Reading a nanobody's interface with a bacterial EthD domain protein

Our target is a bacterial EthD domain-containing protein, with this sequence: MPRFRSFVIACALLATLPATSLAQAPAASTAAAPFVVEYYYKTRWGAFDEFKALFRKNHYPVLMKEQALGRILKVTVDYPVYHGTEDGRWDMRVTITFKDAATAFAPFDNSAILKELYPDKALFDKEEQRRFELLQAHWDLPVKAENLATWK

Our starting binder is a nanobody, numbered sequentially along its chain: QVQLVESGGGLVQAGGSLRLSCTASGYTFSLYNHAWYRQAPGKERELVAAINKGGAIYYADSVKGRFTISRDNTKNTVSLQMDSLKPEDTAVYYCNAYTDPRDSLRFEIFWGQGTQVTVSS

Modelled complex:
Amino acid sequence: MPRFRSFVIACALLATLPATSLAQAPAASTAAAPFVVEYYYKTRWGAFDEFKALFRKNHYPVLMKEQALGRILKVTVDYPVYHGTEDGRWDMRVTITFKDAATAFAPFDNSAILKELYPDKALFDKEEQRRFELLQAHWDLPVKAENLATWK
Amino acid sequence: QVQLVESGGGLVQAGGSLRLSCTASGYTFSLYNHAWYRQAPGKERELVAAINKGGAIYYADSVKGRFTISRDNTKNTVSLQMDSLKPEDTAVYYCNAYTDPRDSLRFEIFWGQGTQVTVSS
């Protein structure tokens, strides 16, 4: 197997920047901007309550561990008030704000987190298999926000 | 058996172009995210570009505007078009495939063996 080691970030070299005030600069000017992804879940008809329960039990705590590590800045969930057409239907949307795009796209081995949270591995594996079986479709959509004040 | 086979590396003059290709087998290609990494002598392996299973793309700042990642789910290939090459781009380039456990059953990662890219000044 190829050996790959920790990424070395040379952030310490920024000490040469001028001591000018940046109080008016937009927050995104010097660091990578947070990266937002919307995760859509379309469950099989009649399966949503079971899917949500399994998500809350077996997935949400993992996201909270990633938030505690600083990889995720915010997690929100939305439900549609009305069903759209079947072609456009989704039943739950989870929006995750990652620290940056590099974090969102980098592989992340969560096995240590899973071992800590779910010592009954066989039960966890069975319930996660079930959670995915309850989905008709699942997709993710990175999004960019625009500050509409710039439209003036 | 999972295999990722890189091709298209070689020697090129600064300012030139190369196209790397990675052909995958042994897994359902469309369900995986894919990336190109590189490792120069004496440096850590770094993420160059990634394309997730939905087609969203990331580029490292050092290659934005010069490199283009793409995937072809019908040919099970991921490609990296590298234009305006610089001596700093000299490295072994690795193809990889991985899952995001937020939308897959488990974390998995597979690596190719790498292909050398050398950019002469």

At the outset, the binder's CDR2 lies against a target helix carrying Phe105. CDR3 runs along the following target loop, from Pro107 to Asn110, and reaches the target's Glu66 and Phe132. The structures are model-generated, and every effect on binding is predicted by scoring them rather than measured. Each mutant is built on, and compared with, the best so far, which we call the working design.

We begin in CDR2 with Ile57→Val and Tyr58→Trp, and computed binding goes up. Position 57 only grazes the target's Phe105 either way. Tryptophan, like tyrosine, rests on the target's Ala101, Ala102 and Phe105. Its broader ring may cover this nonpolar patch better, but we cannot divide the credit. Both mutations enter the working design.

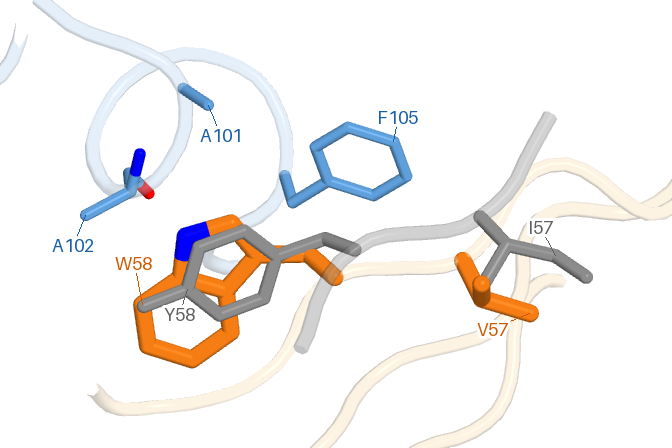
Tyr58→Trp and Ile57→Val beside target Ala101, Ala102 and Phe105, with old side chains gray, new ones orange and target residues blue. Each close-up shows one of several predicted models, with close polar atoms joined by dashes; only those that persist from model to model count as bonds in the text.

In CDR3, Arg102→His with Ile109→Glu is predicted to stabilize the complex. Arginine forms a salt bridge with the target's Glu66, but also sits near the target's positive Arg71. In a shifted pose, histidine hydrogen-bonds to Glu66, keeps touching target Phe98 and trades target His59 and Leu63 for Tyr39. Relief of charge repulsion may help, though position 109 changes too, easing away from target Pro107. We keep both.

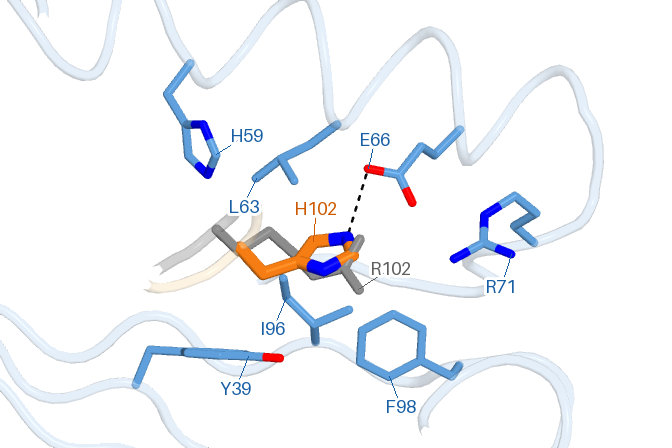
Arg102→His among target Tyr39, His59, Leu63, Glu66, Arg71 and Phe98.

With Tyr98→Asp and Phe107→Tyr, both in CDR3, the nanobody is far less likely to bind, by the model. Originally, Tyr98 hydrogen-bonds to the backbone of target Phe105 and leans on target Pro107, while the binder's Phe107 lies against target Pro107, Phe108 and Asp109. The mutant has no reliable pose, so we cannot trace its contacts, and we drop it.

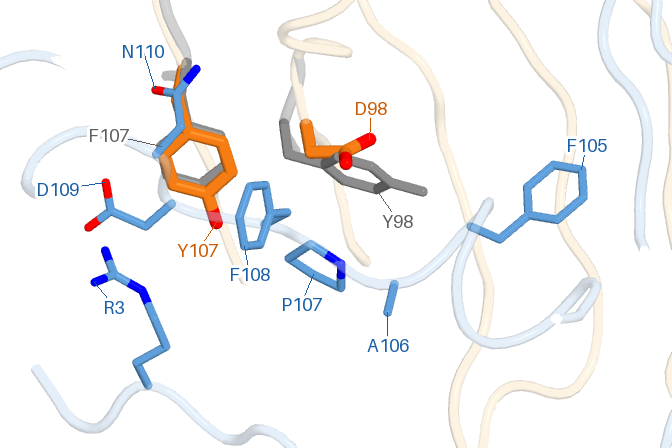
Phe107→Tyr and Tyr98→Asp, with target residues Phe105 through Asn110.

Pair Phe107→Tyr with Asp100→Arg instead, and predicted affinity decreases sharply. Asp100 only brushes target Tyr39. Arginine gains a hydrogen bond to the backbone of target Ala104, but brings positive charge near target Arg71. The pose moves, and Tyr107 lets go of target Pro107. Either mutation could be responsible, and neither stays.

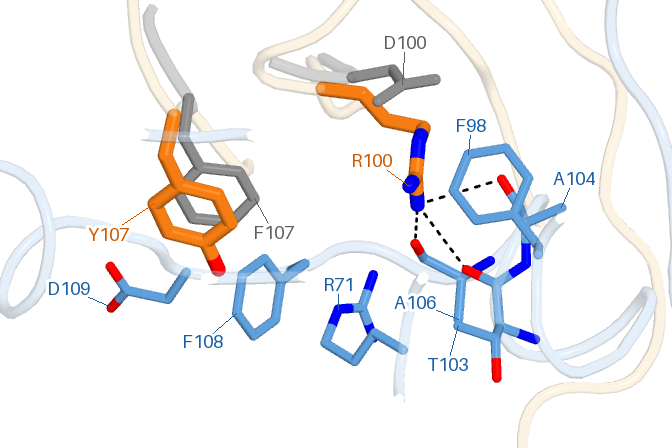
Phe107→Tyr and Asp100→Arg near target Arg71, Ala104, Phe108 and Asp109.

Ala56→Ile in CDR2, with Ser104→Phe in CDR3, sends computed binding far down. Position 56 still meets target Phe105, and position 104 still only skims target Phe132. The added bulk may force the accompanying shift in pose, but the contacts offer no clear explanation. The working design stands.

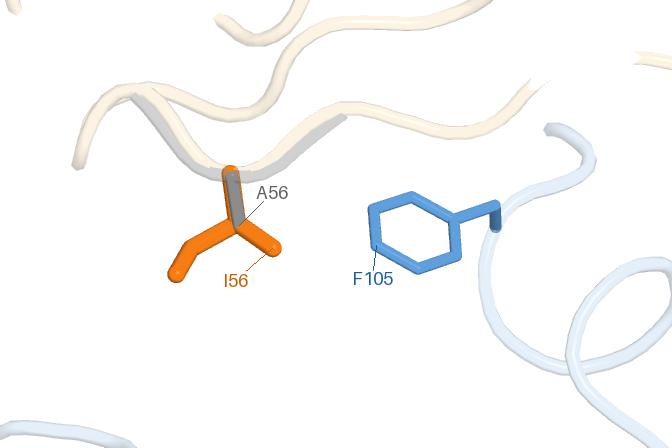
Ala56→Ile beside target Phe105, with the old binder laid onto the new pose.

Phe107→Leu, on its own, is predicted to destabilize the complex greatly. Leucine keeps the same target neighbors, Pro107, Phe108 and Asp109, yet the pose shifts. Even a new salt bridge from binder Arg106 to target Asp125 does not compensate. Hydrophobicity alone seems insufficient here, and the flat shape of phenylalanine may matter.

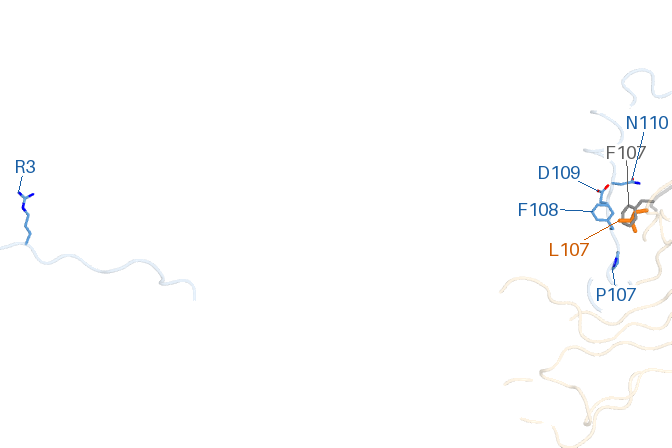
Phe107→Leu against target Pro107, Phe108 and Asp109.

For Phe107→Asn, predicted affinity decreases steeply. The small amide hydrogen-bonds to target Asn110 but gives up the ring's packing along the loop, and binder Pro101 loses Asn110 as the pose changes. Hydrogen bonds appear to be a poor exchange for that packing. Phenylalanine stays.

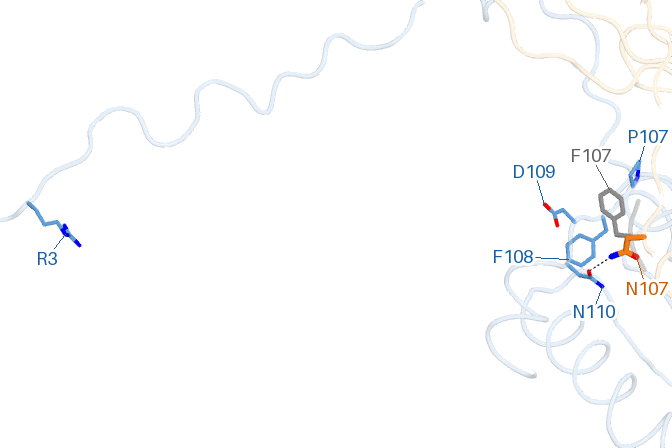
Phe107→Asn with target Pro107, Phe108, Asp109 and Asn110.

Tyr98→Leu alone makes the nanobody much less likely to bind, by the model. Leucine has no hydroxyl to offer the backbone of target Phe105, and makes only glancing contact with target Pro107. The binder moves, and its Leu47, Ala56 and Trp58 lose contacts too. Tyrosine, which we retain, probably helps seat this whole face.

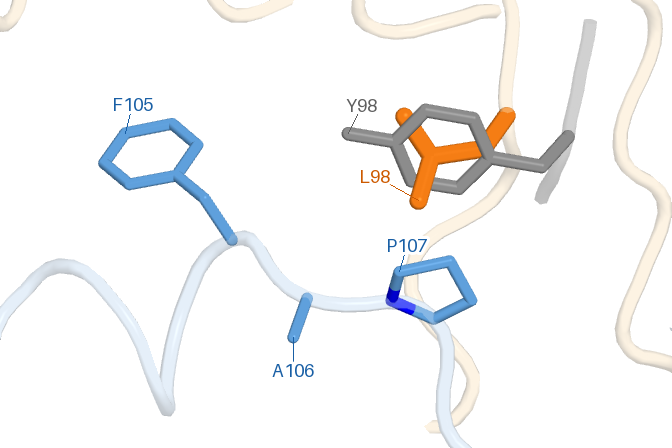
Tyr98→Leu near target Phe105, Ala106 and Pro107.

Now take Asp103→Asn in CDR3, for which computed binding goes up. Aspartate touches target Tyr39 but lies near another negative charge, target Asp140. Asparagine is almost the same shape, yet is neutral and can donate a hydrogen bond. In an adjusted pose it donates one to Asp140, keeps Tyr39 and adds target His138. A likely repulsion becomes an attraction, and Asn103 joins the working design.

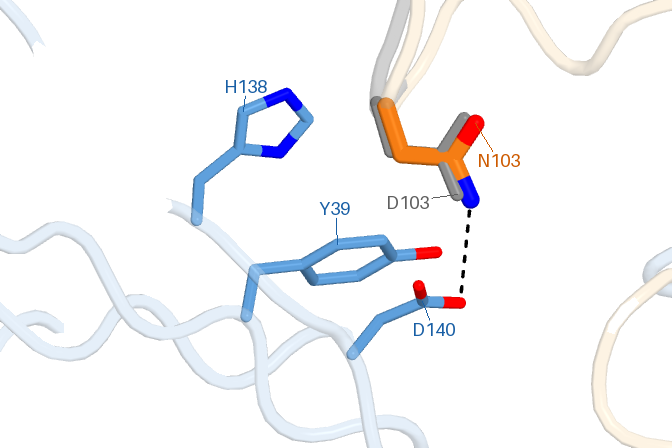
Asp103→Asn with target Tyr39, His138 and Asp140.

Val57→Ala with Leu105→Val leaves predicted affinity about the same. Position 57 remains marginal, and in CDR3 valine reaches the target's Glu128 and Phe132 just as leucine does. These positions seem to tolerate trimming, but with no gain we carry neither mutation forward.

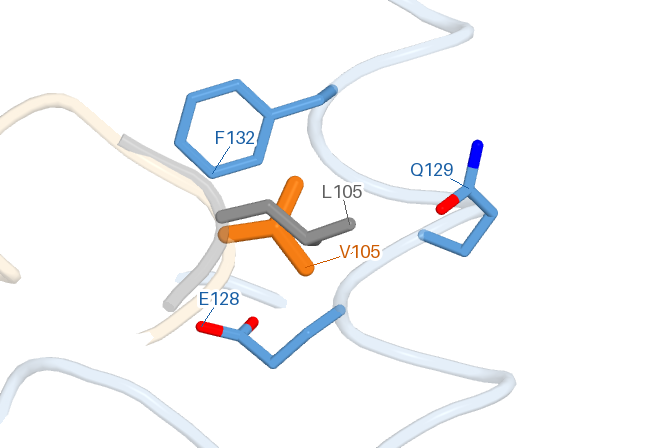
Leu105→Val beside target Glu128, Gln129 and Phe132.

Tyr98→Trp together with His102→Glu is predicted to destabilize the complex severely. Tryptophan packs against target Phe105, Ala106 and Pro107 but lacks tyrosine's backbone hydrogen bond. Glutamate bonds to target His59 and His138, yet puts negative charge beside target Glu66, histidine's former partner. The pose shifts, both mutations are plausible causes, and we discard them.

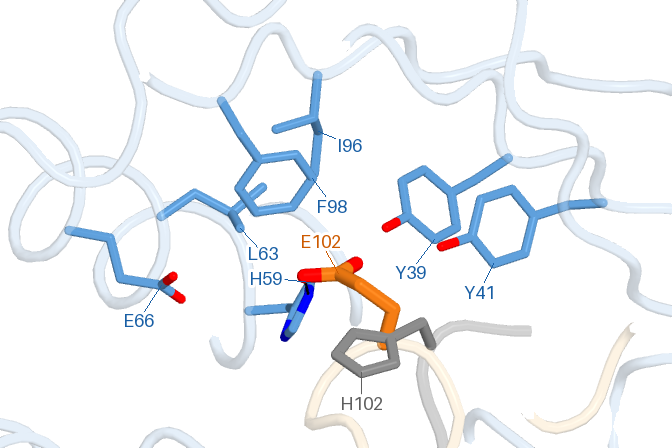
His102→Glu among target Tyr39, His59, Glu66 and Ile96.

With Pro101→Leu in CDR3, computed binding goes down a long way. Leucine keeps proline's contact with target Asn110 and adds target Phe108. However, binder His102 no longer packs against target Glu66, and binder Asn52 and Ala56 leave target Phe105. Proline restricts the backbone, so it may hold CDR3 in a useful shape. It stays.

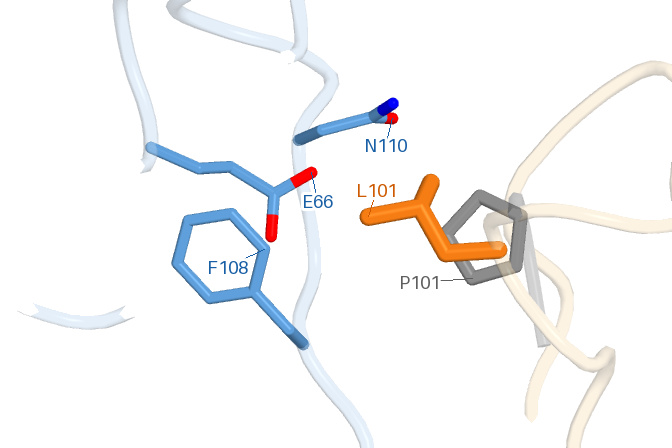
Pro101→Leu with target Glu66, Phe108 and Asn110.

Ala56→Pro leaves the nanobody about as likely to bind, by the model. Proline sits on target Phe105 as alanine does, although binder Asn52 loses touch with that ring. Another compact residue apparently fits, and we stay with alanine.

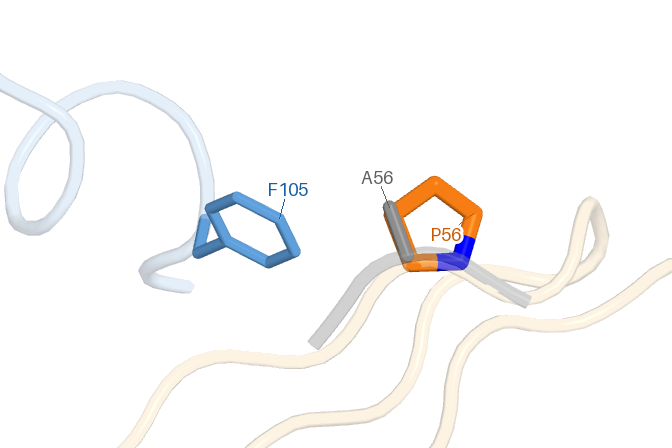
Ala56→Pro next to target Phe105.

Under Phe107→Arg, predicted affinity decreases greatly. Arginine forms a salt bridge with target Asp109 but abandons target Pro107 and Phe108, and other binder contacts loosen. Pairing charges apparently cannot replace the ring's fit along this loop, so we reject it.

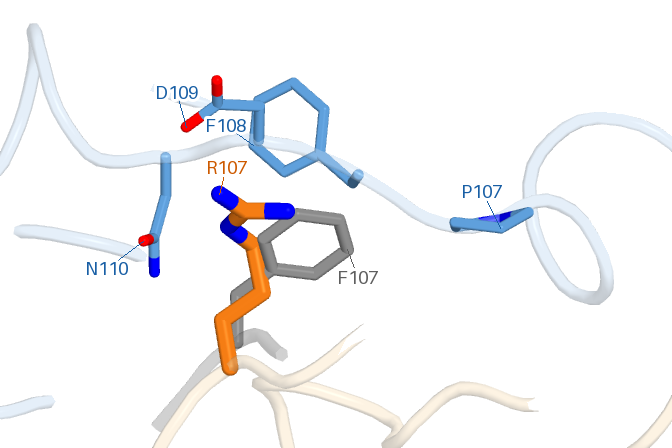
Phe107→Arg with target Pro107, Phe108 and Asp109.

In CDR2, Asn52→Tyr with Ala56→Phe makes computed binding go down. Both new rings touch target Phe105, as their predecessors do, and Phe56 also reaches target Phe35. But the binder's Ala50 and Trp58 lose Phe105, which suggests that the rings crowd out their neighbors. We keep the smaller residues.

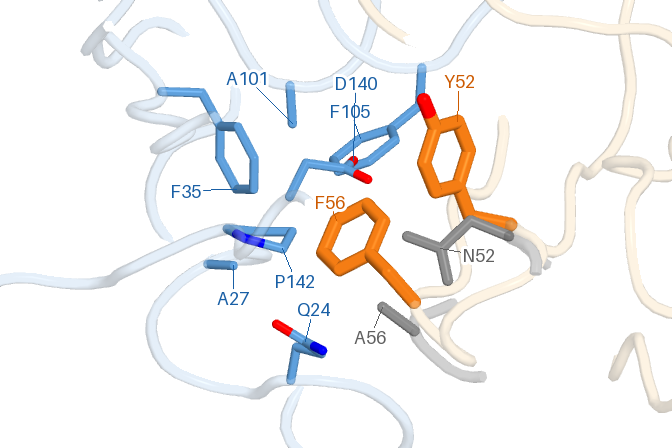
Ala56→Phe and Asn52→Tyr near target Phe35 and Phe105.

Tyr98→Asp with Glu109→Asp leaves the nanobody far less likely to bind, by the model, with no dependable pose to inspect. Glu109 has little contact with the target to lose. Given the leucine result at position 98, removing tyrosine is the likelier cause. Neither mutation is kept.

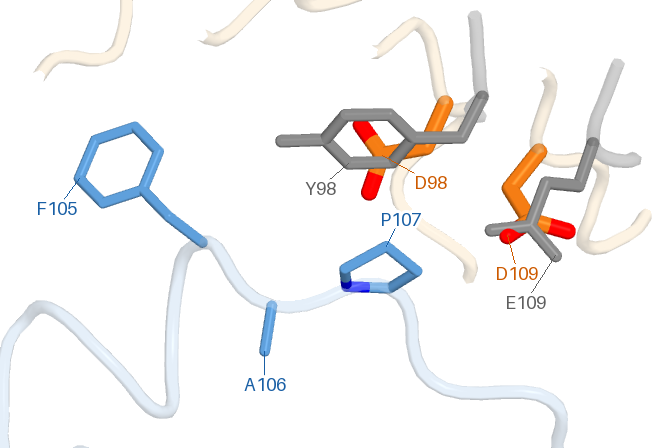
Tyr98→Asp and Glu109→Asp, with target Phe105, Ala106 and Pro107.

Lys53→Arg in CDR2 with Phe107→Lys is predicted to destabilize the complex heavily. Position 53 goes from no steady contact to grazing target His138. Lys107 meets target Asn110 instead of Pro107, Phe108 and Asp109, and binder Asn103 loses its packing against target Asp140. The earlier single mutants point toward the missing phenylalanine, and we set the pair aside.

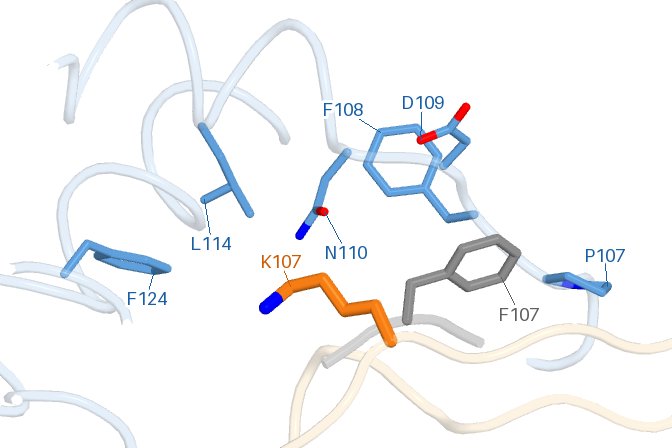
Phe107→Lys with target Pro107, Phe108, Asp109 and Asn110.

For Pro101→Gln with His102→Leu, computed binding goes down sharply. Glutamine leaves target Asn110 and takes over the hydrogen bond to target Glu66, while leucine settles against target Tyr39, His59 and Ile96. The pose shifts, and binder Asn103 loses its bond to target Asp140. Reshaping this stretch of CDR3 seems costly, though we cannot blame one mutation. The working design is unchanged.

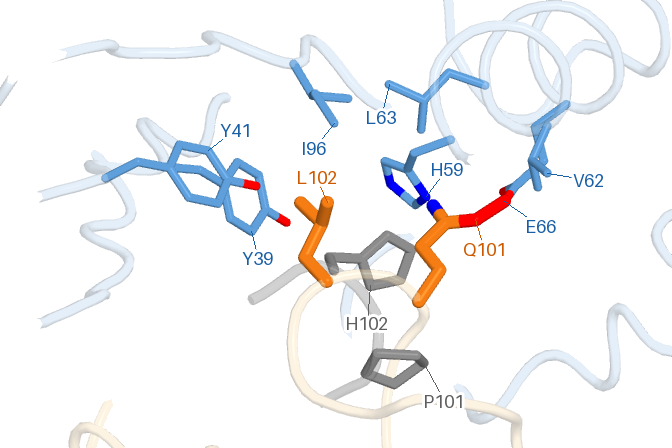
His102→Leu and Pro101→Gln among target Tyr39, His59, Glu66 and Ile96.

The best design overall therefore carries Ile57→Val, Tyr58→Trp, Arg102→His, Asp103→Asn and Ile109→Glu. Its modelled interface is confident, and its predicted affinity is far higher than at the start.

Here is its sequence: QVQLVESGGGLVQAGGSLRLSCTASGYTFSLYNHAWYRQAPGKERELVAAINKGGAVWYADSVKGRFTISRDNTKNTVSLQMDSLKPEDTAVYYCNAYTDPHNSLRFEEFWGQGTQVTVSS

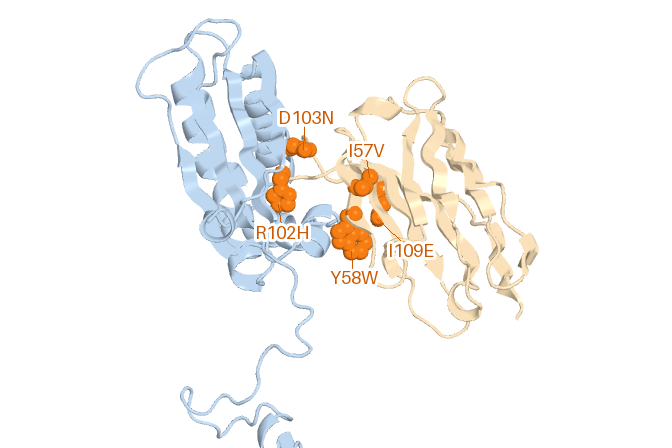
The final complex, with the target pale blue, the binder pale orange and side chains that differ from the start as orange spheres.

So what does this target want? The predictions favor aromatic residues along its stretch from Phe105 to Asp109: tyrosine at binder position 98, for packing and a backbone hydrogen bond, and phenylalanine at binder position 107. Around target Phe105, they favor compact residues at binder positions 52 and 56 beside Trp58, although these were mostly tested in pairs.

In CDR3, they favor Pro101 followed by hydrogen-bond donors: His102 for target Glu66 and, on the cleaner evidence of a single mutation, Asn103 for target Asp140. Binder positions 57 and 105 seem more forgiving. The predictions argue against negative charge near target Glu66 or Asp140, positive charge near target Arg71, extra bulk in the middle of CDR2, and trading a well-seated ring for a new salt bridge or hydrogen bond.